The target is 1-(5-phosphoribosyl)-5-[(5-phosphoribosylamino)methylideneamino] imidazole-4-carboxamide isomerase from Bacteroidota.

Target sequence: MKIFPAIDIIDGKCVRLSKGDYDTKIIYHENPLDIAKEYEANGIQYLHLVDLDGAKAKTIKNLKTLEILASQTNLIIDFGGGIKTRESLESAFNAGASQVTIGSIAVENPEMCTEWIKEFGAERLILGADCLDRKVKTSGWLENSNLDVIGFIQSYQKKGIKDVICTDISKDGMLAGPSFELYQEILDQSQVSLISSGGISSMKDLEDLKDLGCSGAIIGKALYEGKITLKELQKLL

Starting minibinder: NDLADGIYERFWLIFWKAEANGVSPAEARDVLQELGDVYEAEFPGKVSFELTELDNGDLELTVTVRDDDGDEDEFTFRLPADR

Modelled complex:
Amino acid sequence: MKIFPAIDIIDGKCVRLSKGDYDTKIIYHENPLDIAKEYEANGIQYLHLVDLDGAKAKTIKNLKTLEILASQTNLIIDFGGGIKTRESLESAFNAGASQVTIGSIAVENPEMCTEWIKEFGAERLILGADCLDRKVKTSGWLENSNLDVIGFIQSYQKKGIKDVICTDISKDGMLAGPSFELYQEILDQSQVSLISSGGISSMKDLEDLKDLGCSGAIIGKALYEGKITLKELQKLL
Amino acid sequence: NDLADGIYERFWLIFWKAEANGVSPAEARDVLQELGDVYEAEFPGKVSFELTELDNGDLELTVTVRDDDGDEDEFTFRLPADR
């Protein structure tokens, strides 16, 4: 099972909540390269990189960050956030992304995404299937699509998609365990390589996801808050 | 408080993404209500949510997180109307 530490970026910098009062509890802390090099030095092979700025002017700075990470590490990087045009997709690949996540655009324009799967190859694209109560959510999780998440994944499997990240929005960042039942149903009803995201709080959660048949797991808060250490992760790498 | 931290970080990220993607109060209302309902059911008596449409069209979410001693953390998020 592949382990993907997550780095979220705003204005080219890693986003993290600081310790303190909630009105001071934020935001831009660490150089993403320093974090990525620490991960690599501890045997991490994959990196999940998320642009939180979308198509804003800061996206150019975030593509520069992607380029630095890809050129100065050997990490296999998947990149996502705000990819809605072929130009943006190609720019992410040119900056050194191994894979690019298609999220909201996969709901908004399935025909264009089908063309991208054919043009760039299924191995270069990851379907982002973020959901709440099994319904697909888009545009940063605040737009309804009326799409059942399993039906959505099945439809993209028919288009040739192989890799899927599924985030249960209610579990993400909560350190309360992942949505094992949801992931079991996806694995039972599709043949995609499923990457779990959200709620991971322990090495046992990771071992249980592996035993379930997940191909990967994205780890964010549990890792940078020390609920799971890089040393502990080495047992799964 | 780990629960308060998690709820705060979740909604901070959601509201950041909503502004970055140009999501309006009208588009966001149902999903915010749905997510609030899910958290209230998952953490009964510990989390409560209140959505208020302000006079200027902004959507305001107030979140209250309670510990076992009855101490409360409260935070407020605002999604601006189209401007």

All structures and binding outcomes here are computed predictions, and none has been checked by experiment.

What does L3V + E34L, one edit in each binder helix, do to the starting design?

Result: The pair is predicted to weaken binding, so the starting design remains the parent, the best design so far. Position 3 only grazes the target's M174 either way. L34 still rests against target L132 but cannot make the glutamate's salt bridge to K137, a plausible source of the loss.

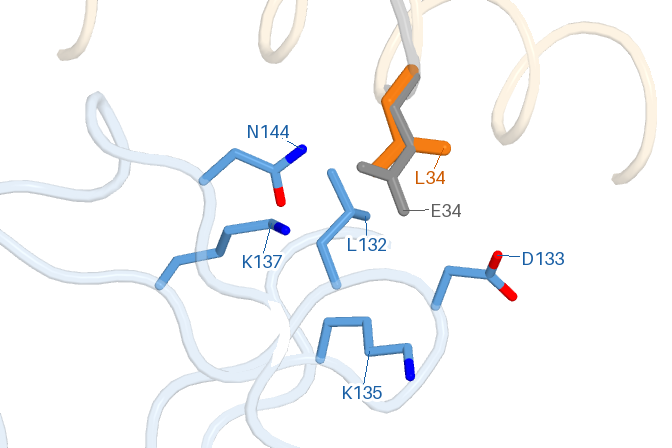
E34L near target L132 and K137, with the old side chain gray, the new one orange and target residues blue. The close-ups each come from a single predicted structure, whose polar contacts are dashed; the text counts only contacts that most of the models share.

How do two new aromatic rings, R10F + A28Y, fare in the helices?

Result: Predicted binding weakens, and the parent stays. R10 holds the target's D172 through a salt bridge and a hydrogen bond to its backbone. F10 keeps contact with target W141 and adds I169 and M174, but that packing may not repay the lost polar bonds. Y28 touches target L142, as alanine does.

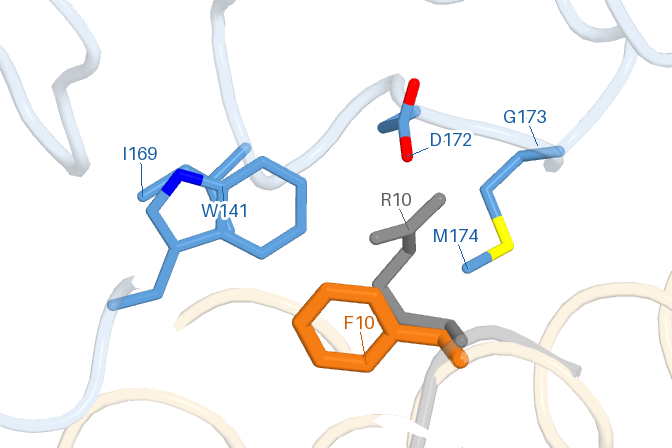
R10F among target W141, I169, D172 and M174.

What about A20R + E27N, in the connecting loop and the second helix?

Result: Predicted binding is essentially unchanged, and neither edit is kept. R20 reaches the target's D53, while N27 replaces a like-charge encounter with target E143 by a hydrogen bond. Both look helpful, but losses elsewhere may offset them, including the hydrogen bond from binder Y8 to the backbone of target Y22.

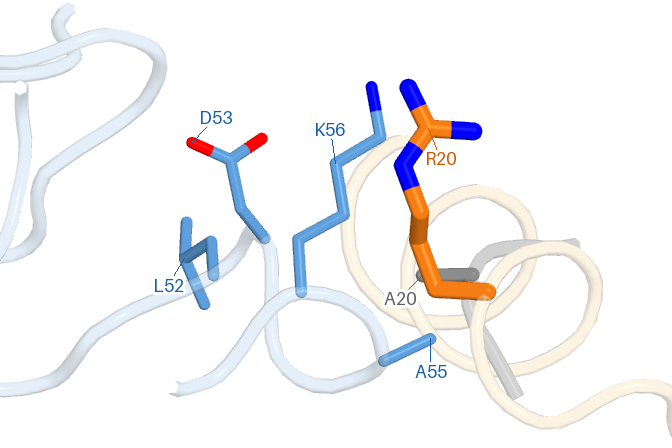
A20R beside target L52, D53 and K56.

What happens with I14L + A20D, in the first helix and the loop after it?

Result: These edits are predicted to strengthen binding, and the variant becomes the parent. Local contacts do not explain why: L14 lies against the target's W141 and L142 just as isoleucine does, and D20 has no lasting contact. Nearby, binder W16 trades a hydrogen bond to target L52 for packing and a backbone hydrogen bond with K56, so the benefit may be indirect.

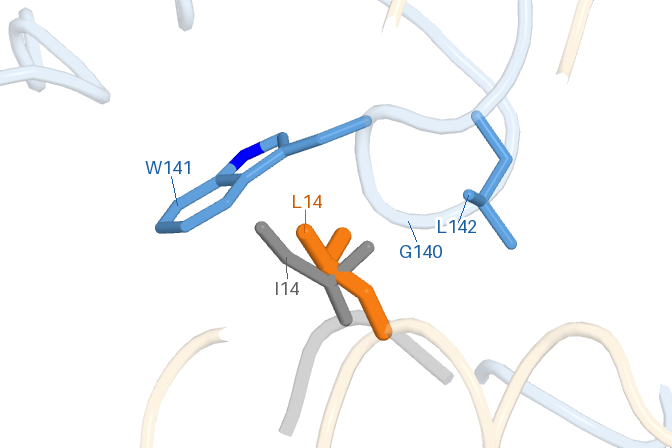
I14L next to target G140, W141 and L142.

How does the parent respond to I7M + E42D, one edit per helix?

Result: Binding is predicted to weaken, so both edits are dropped. I7 sits against the target's M174, which the more flexible methionine only brushes. D42 keeps its negative charge but, one carbon shorter than glutamate, loses the salt bridge to target K171. Even conservative swaps can change a side chain's fit.

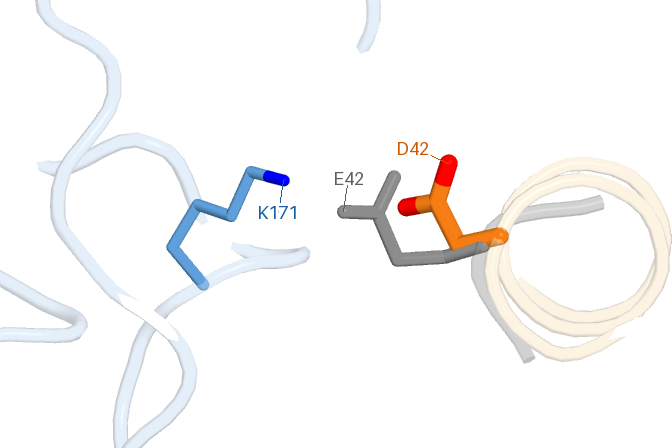
E42D and target K171.

What if the helices take on two new charges, Y8E + A28R?

Result: The pair is predicted to weaken binding sharply and is discarded. The variant has no reliable bound arrangement, so only the parent offers clues. There, Y8 lies against the target's L17 and Y22 and hydrogen-bonds to the Y22 backbone, while A28 skims target L142. Losing the ring could be costly, as could placing either charge beside nonpolar surface.

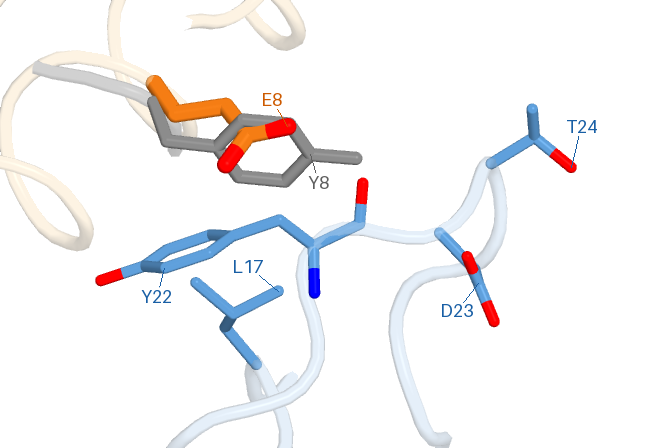
Y8E near target L17 and Y22, with the variant laid onto the parent's pose.

What comes of editing two neighbors in the first helix, E9K + R10H?

Result: Modelled binding is weaker, and the parent stands. K9 gains a salt bridge to the target's E225 and a hydrogen bond to its L17 backbone, but puts a positive charge beside K221, the glutamate's former partner. H10 hydrogen-bonds to the backbone of target D172 without keeping arginine's salt bridge. The original charge pairs seem to be worth more than their replacements.

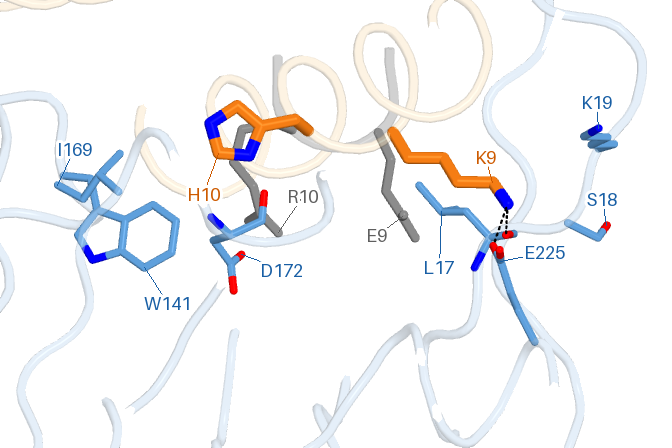
E9K + R10H with target L17, W141, D172 and E225.

And E42Q + F43Y, where the second helix runs into a loop?

Result: The combination is predicted to strengthen binding and is carried forward. Q42 exchanges a salt bridge with the target's K171 for a hydrogen bond to S170. Y43 stays against target M174 but loses A176. A neutral amide may suit the serine well while costing less to pull out of water, though the trial cannot separate the two edits.

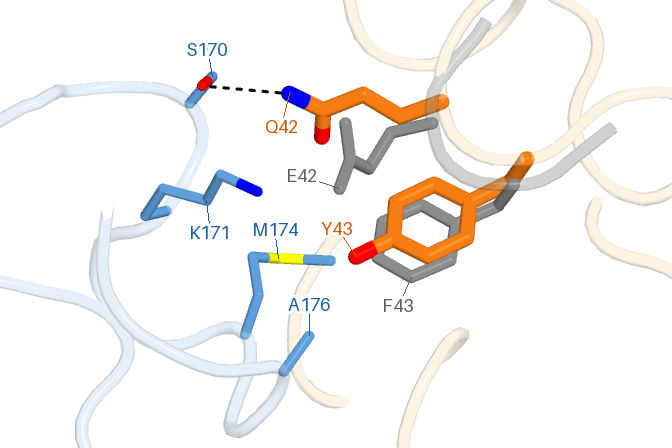
E42Q + F43Y alongside target S170, K171, M174 and A176.

What does E9L + N21Y do in the first helix and the connecting loop?

Result: It is predicted to weaken binding, leaving the parent in place. N21 hardly reaches the target's K56, whereas Y21 spreads over A55, K56, K58 and S139 and hydrogen-bonds to the A55 backbone. L9 still touches target L17 but gives up the K221 salt bridge, a loss that may outweigh whatever the tyrosine adds.

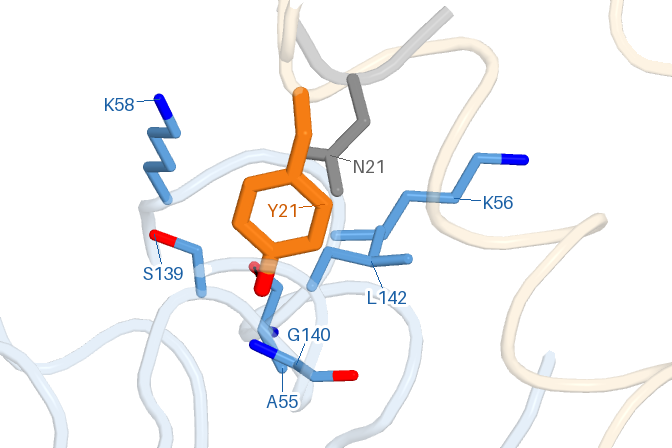
N21Y with target A55, K56, K58 and S139.

How does K17M + V31A, again one edit per helix, turn out?

Result: Predicted binding strengthens, making this the new parent. K17 contacts the target's G140, while M17 also reaches A55, K56 and L142. Methionine is long and flexible like lysine but uncharged, which probably helps it settle against these residues. The smaller A31 keeps target L142 and lets go of E143, and may share the credit.

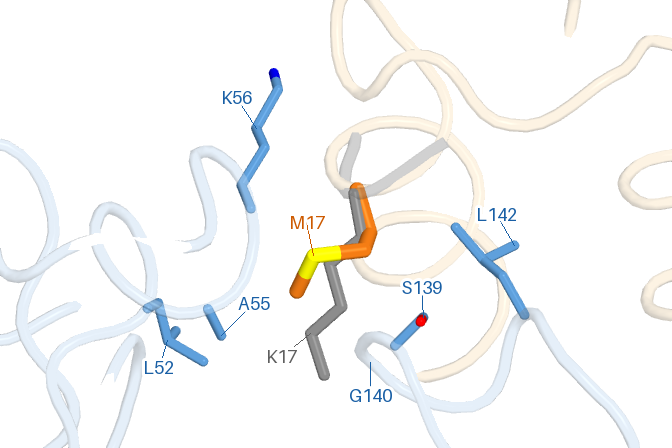
K17M amid target A55, K56, G140 and L142.

What is the effect of D2T + E27D, near the start of each helix?

Result: Predicted binding holds about level, and the parent is retained. T2 gives up a salt bridge to the target's K227, but escapes the like charge of E225 and touches L175, perhaps an even trade. D27 leaves a negative charge near target E143, just as glutamate does.

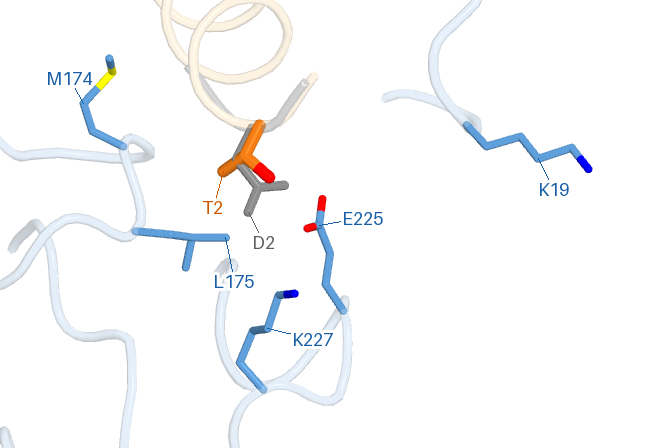
D2T near target L175, E225 and K227.

What follows from putting larger nonpolar side chains in the helices with G6M + Q42F?

Result: Binding is expected to be far weaker, and the edits are set aside. The variant cannot be placed on the target with confidence. In the parent, G6 lies just within reach of target G173, M174 and K221, where a methionine may not fit. Phenylalanine also cannot reproduce the hydrogen bonds from Q42 to target S170. Either edit could be responsible.

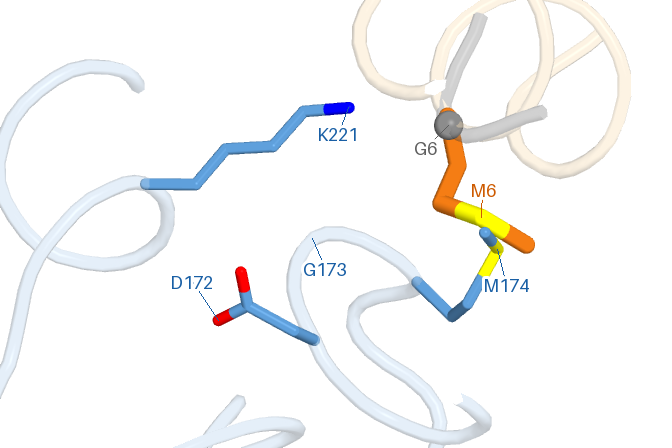
G6M near target G173, M174 and K221, with the variant laid onto the parent's pose.

How about an arginine in each helix, E9R + Y39R?

Result: Predicted binding weakens greatly, so the parent stays. R9 forms a salt bridge with the target's D8 in place of the one with K221. R39 keeps tyrosine's contacts with target S170 and M174 and adds hydrogen bonds to the backbone of I169, S170 and D172. Meanwhile, binder A4 and D5 lose contacts with target Y22, suggesting that the new bonds come at the expense of the fit elsewhere.

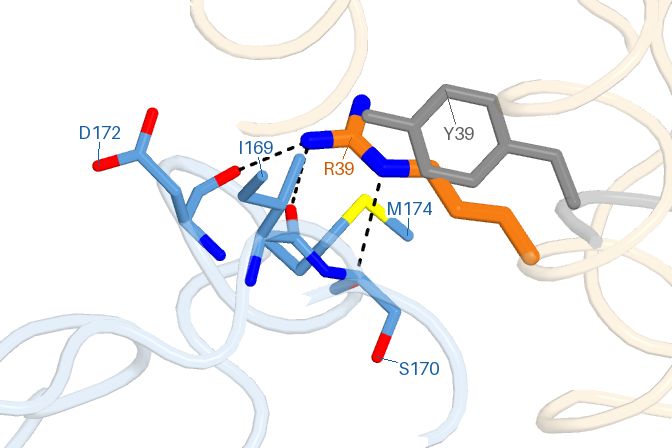
Y39R with target I169, S170, D172 and M174.

What happens with A31V + V38P, both in the second helix?

Result: This pair is predicted to weaken binding and is not kept. The restored V31 touches the target's L142, as alanine does, while position 38 moves from target L132 to S170. Proline lacks the backbone hydrogen that a helix relies on, so distortion may explain why binder I7 and R10 also lose packing. A cost from V31 cannot be excluded.

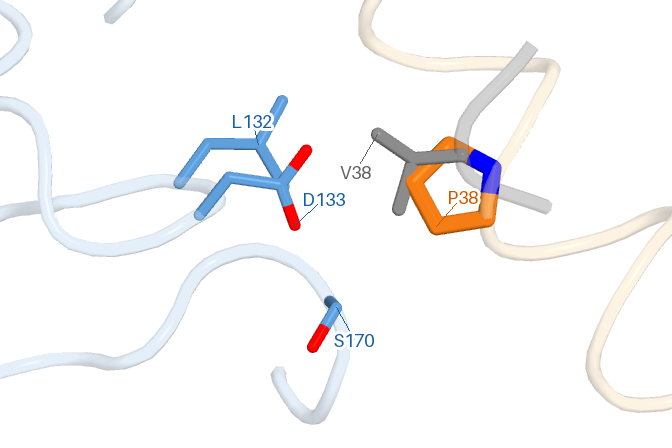
V38P near target L132, D133 and S170.

What does Y39R + F75Y do, pairing the second-helix arginine with an edit in the third strand?

Result: It is predicted to weaken binding severely, and the parent is unchanged. R39 again bonds to the target backbone, while Y75 loses phenylalanine's contact with target Y22. Binder A4 and D5 lose their hold on Y22 too. Similar losses in both Y39R variants cast suspicion on the arginine, although it is never tested alone.

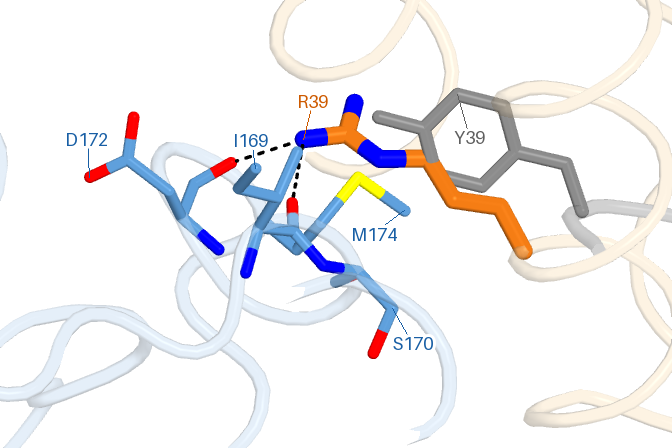
Y39R in this variant, beside target I169, S170, D172 and M174.

The best design overall carries I14L + K17M + A20D + V31A + E42Q + F43Y. Its interface is modelled with confidence, and it is predicted to bind far more strongly than the starting design.

Final sequence: NDLADGIYERFWLLFWMAEDNGVSPAEARDALQELGDVYEAQYPGKVSFELTELDNGDLELTVTVRDDDGDEDEFTFRLPADR

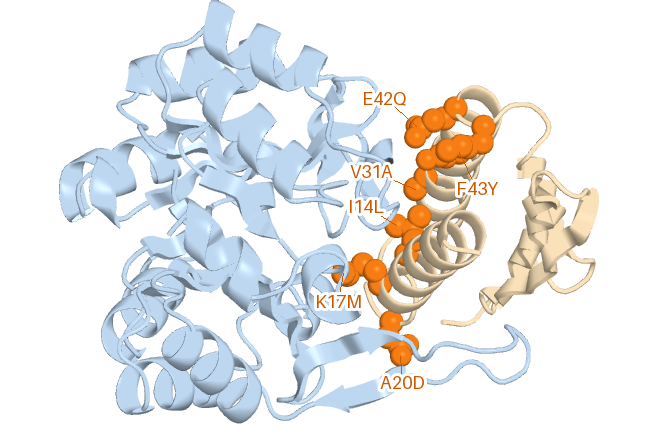
The final complex, with the target pale blue, the binder pale orange and side chains that differ from the start as orange spheres.

The predictions favor a binder whose first helix carries much of the interface. Aromatic Y8 covers target L17 and Y22, with binder A4, D5 and F75 also gathered around Y22. W12 and W16 meet target I10, and branched I7 meets M174. Among these nonpolar contacts, an acidic E9 pairs with target K221 and a basic R10 with D172.

Around target L142, the favored binder side chains are nonpolar: L14, M17 and a small A31. Along the second helix, they are an acidic E34 for target K137, V38 for L132, aromatic Y39 for M174 and a neutral, hydrogen-bonding Q42 for S170. Because the edits come in pairs, each individual preference is an inference.

The predictions argue against removing the charge pairs at binder positions 9, 10 and 34, and against bulk at 6, charge at 8, proline at 38 and arginine at 39. They also warn against adding contacts in one place while loosening the hold on the target's Y22.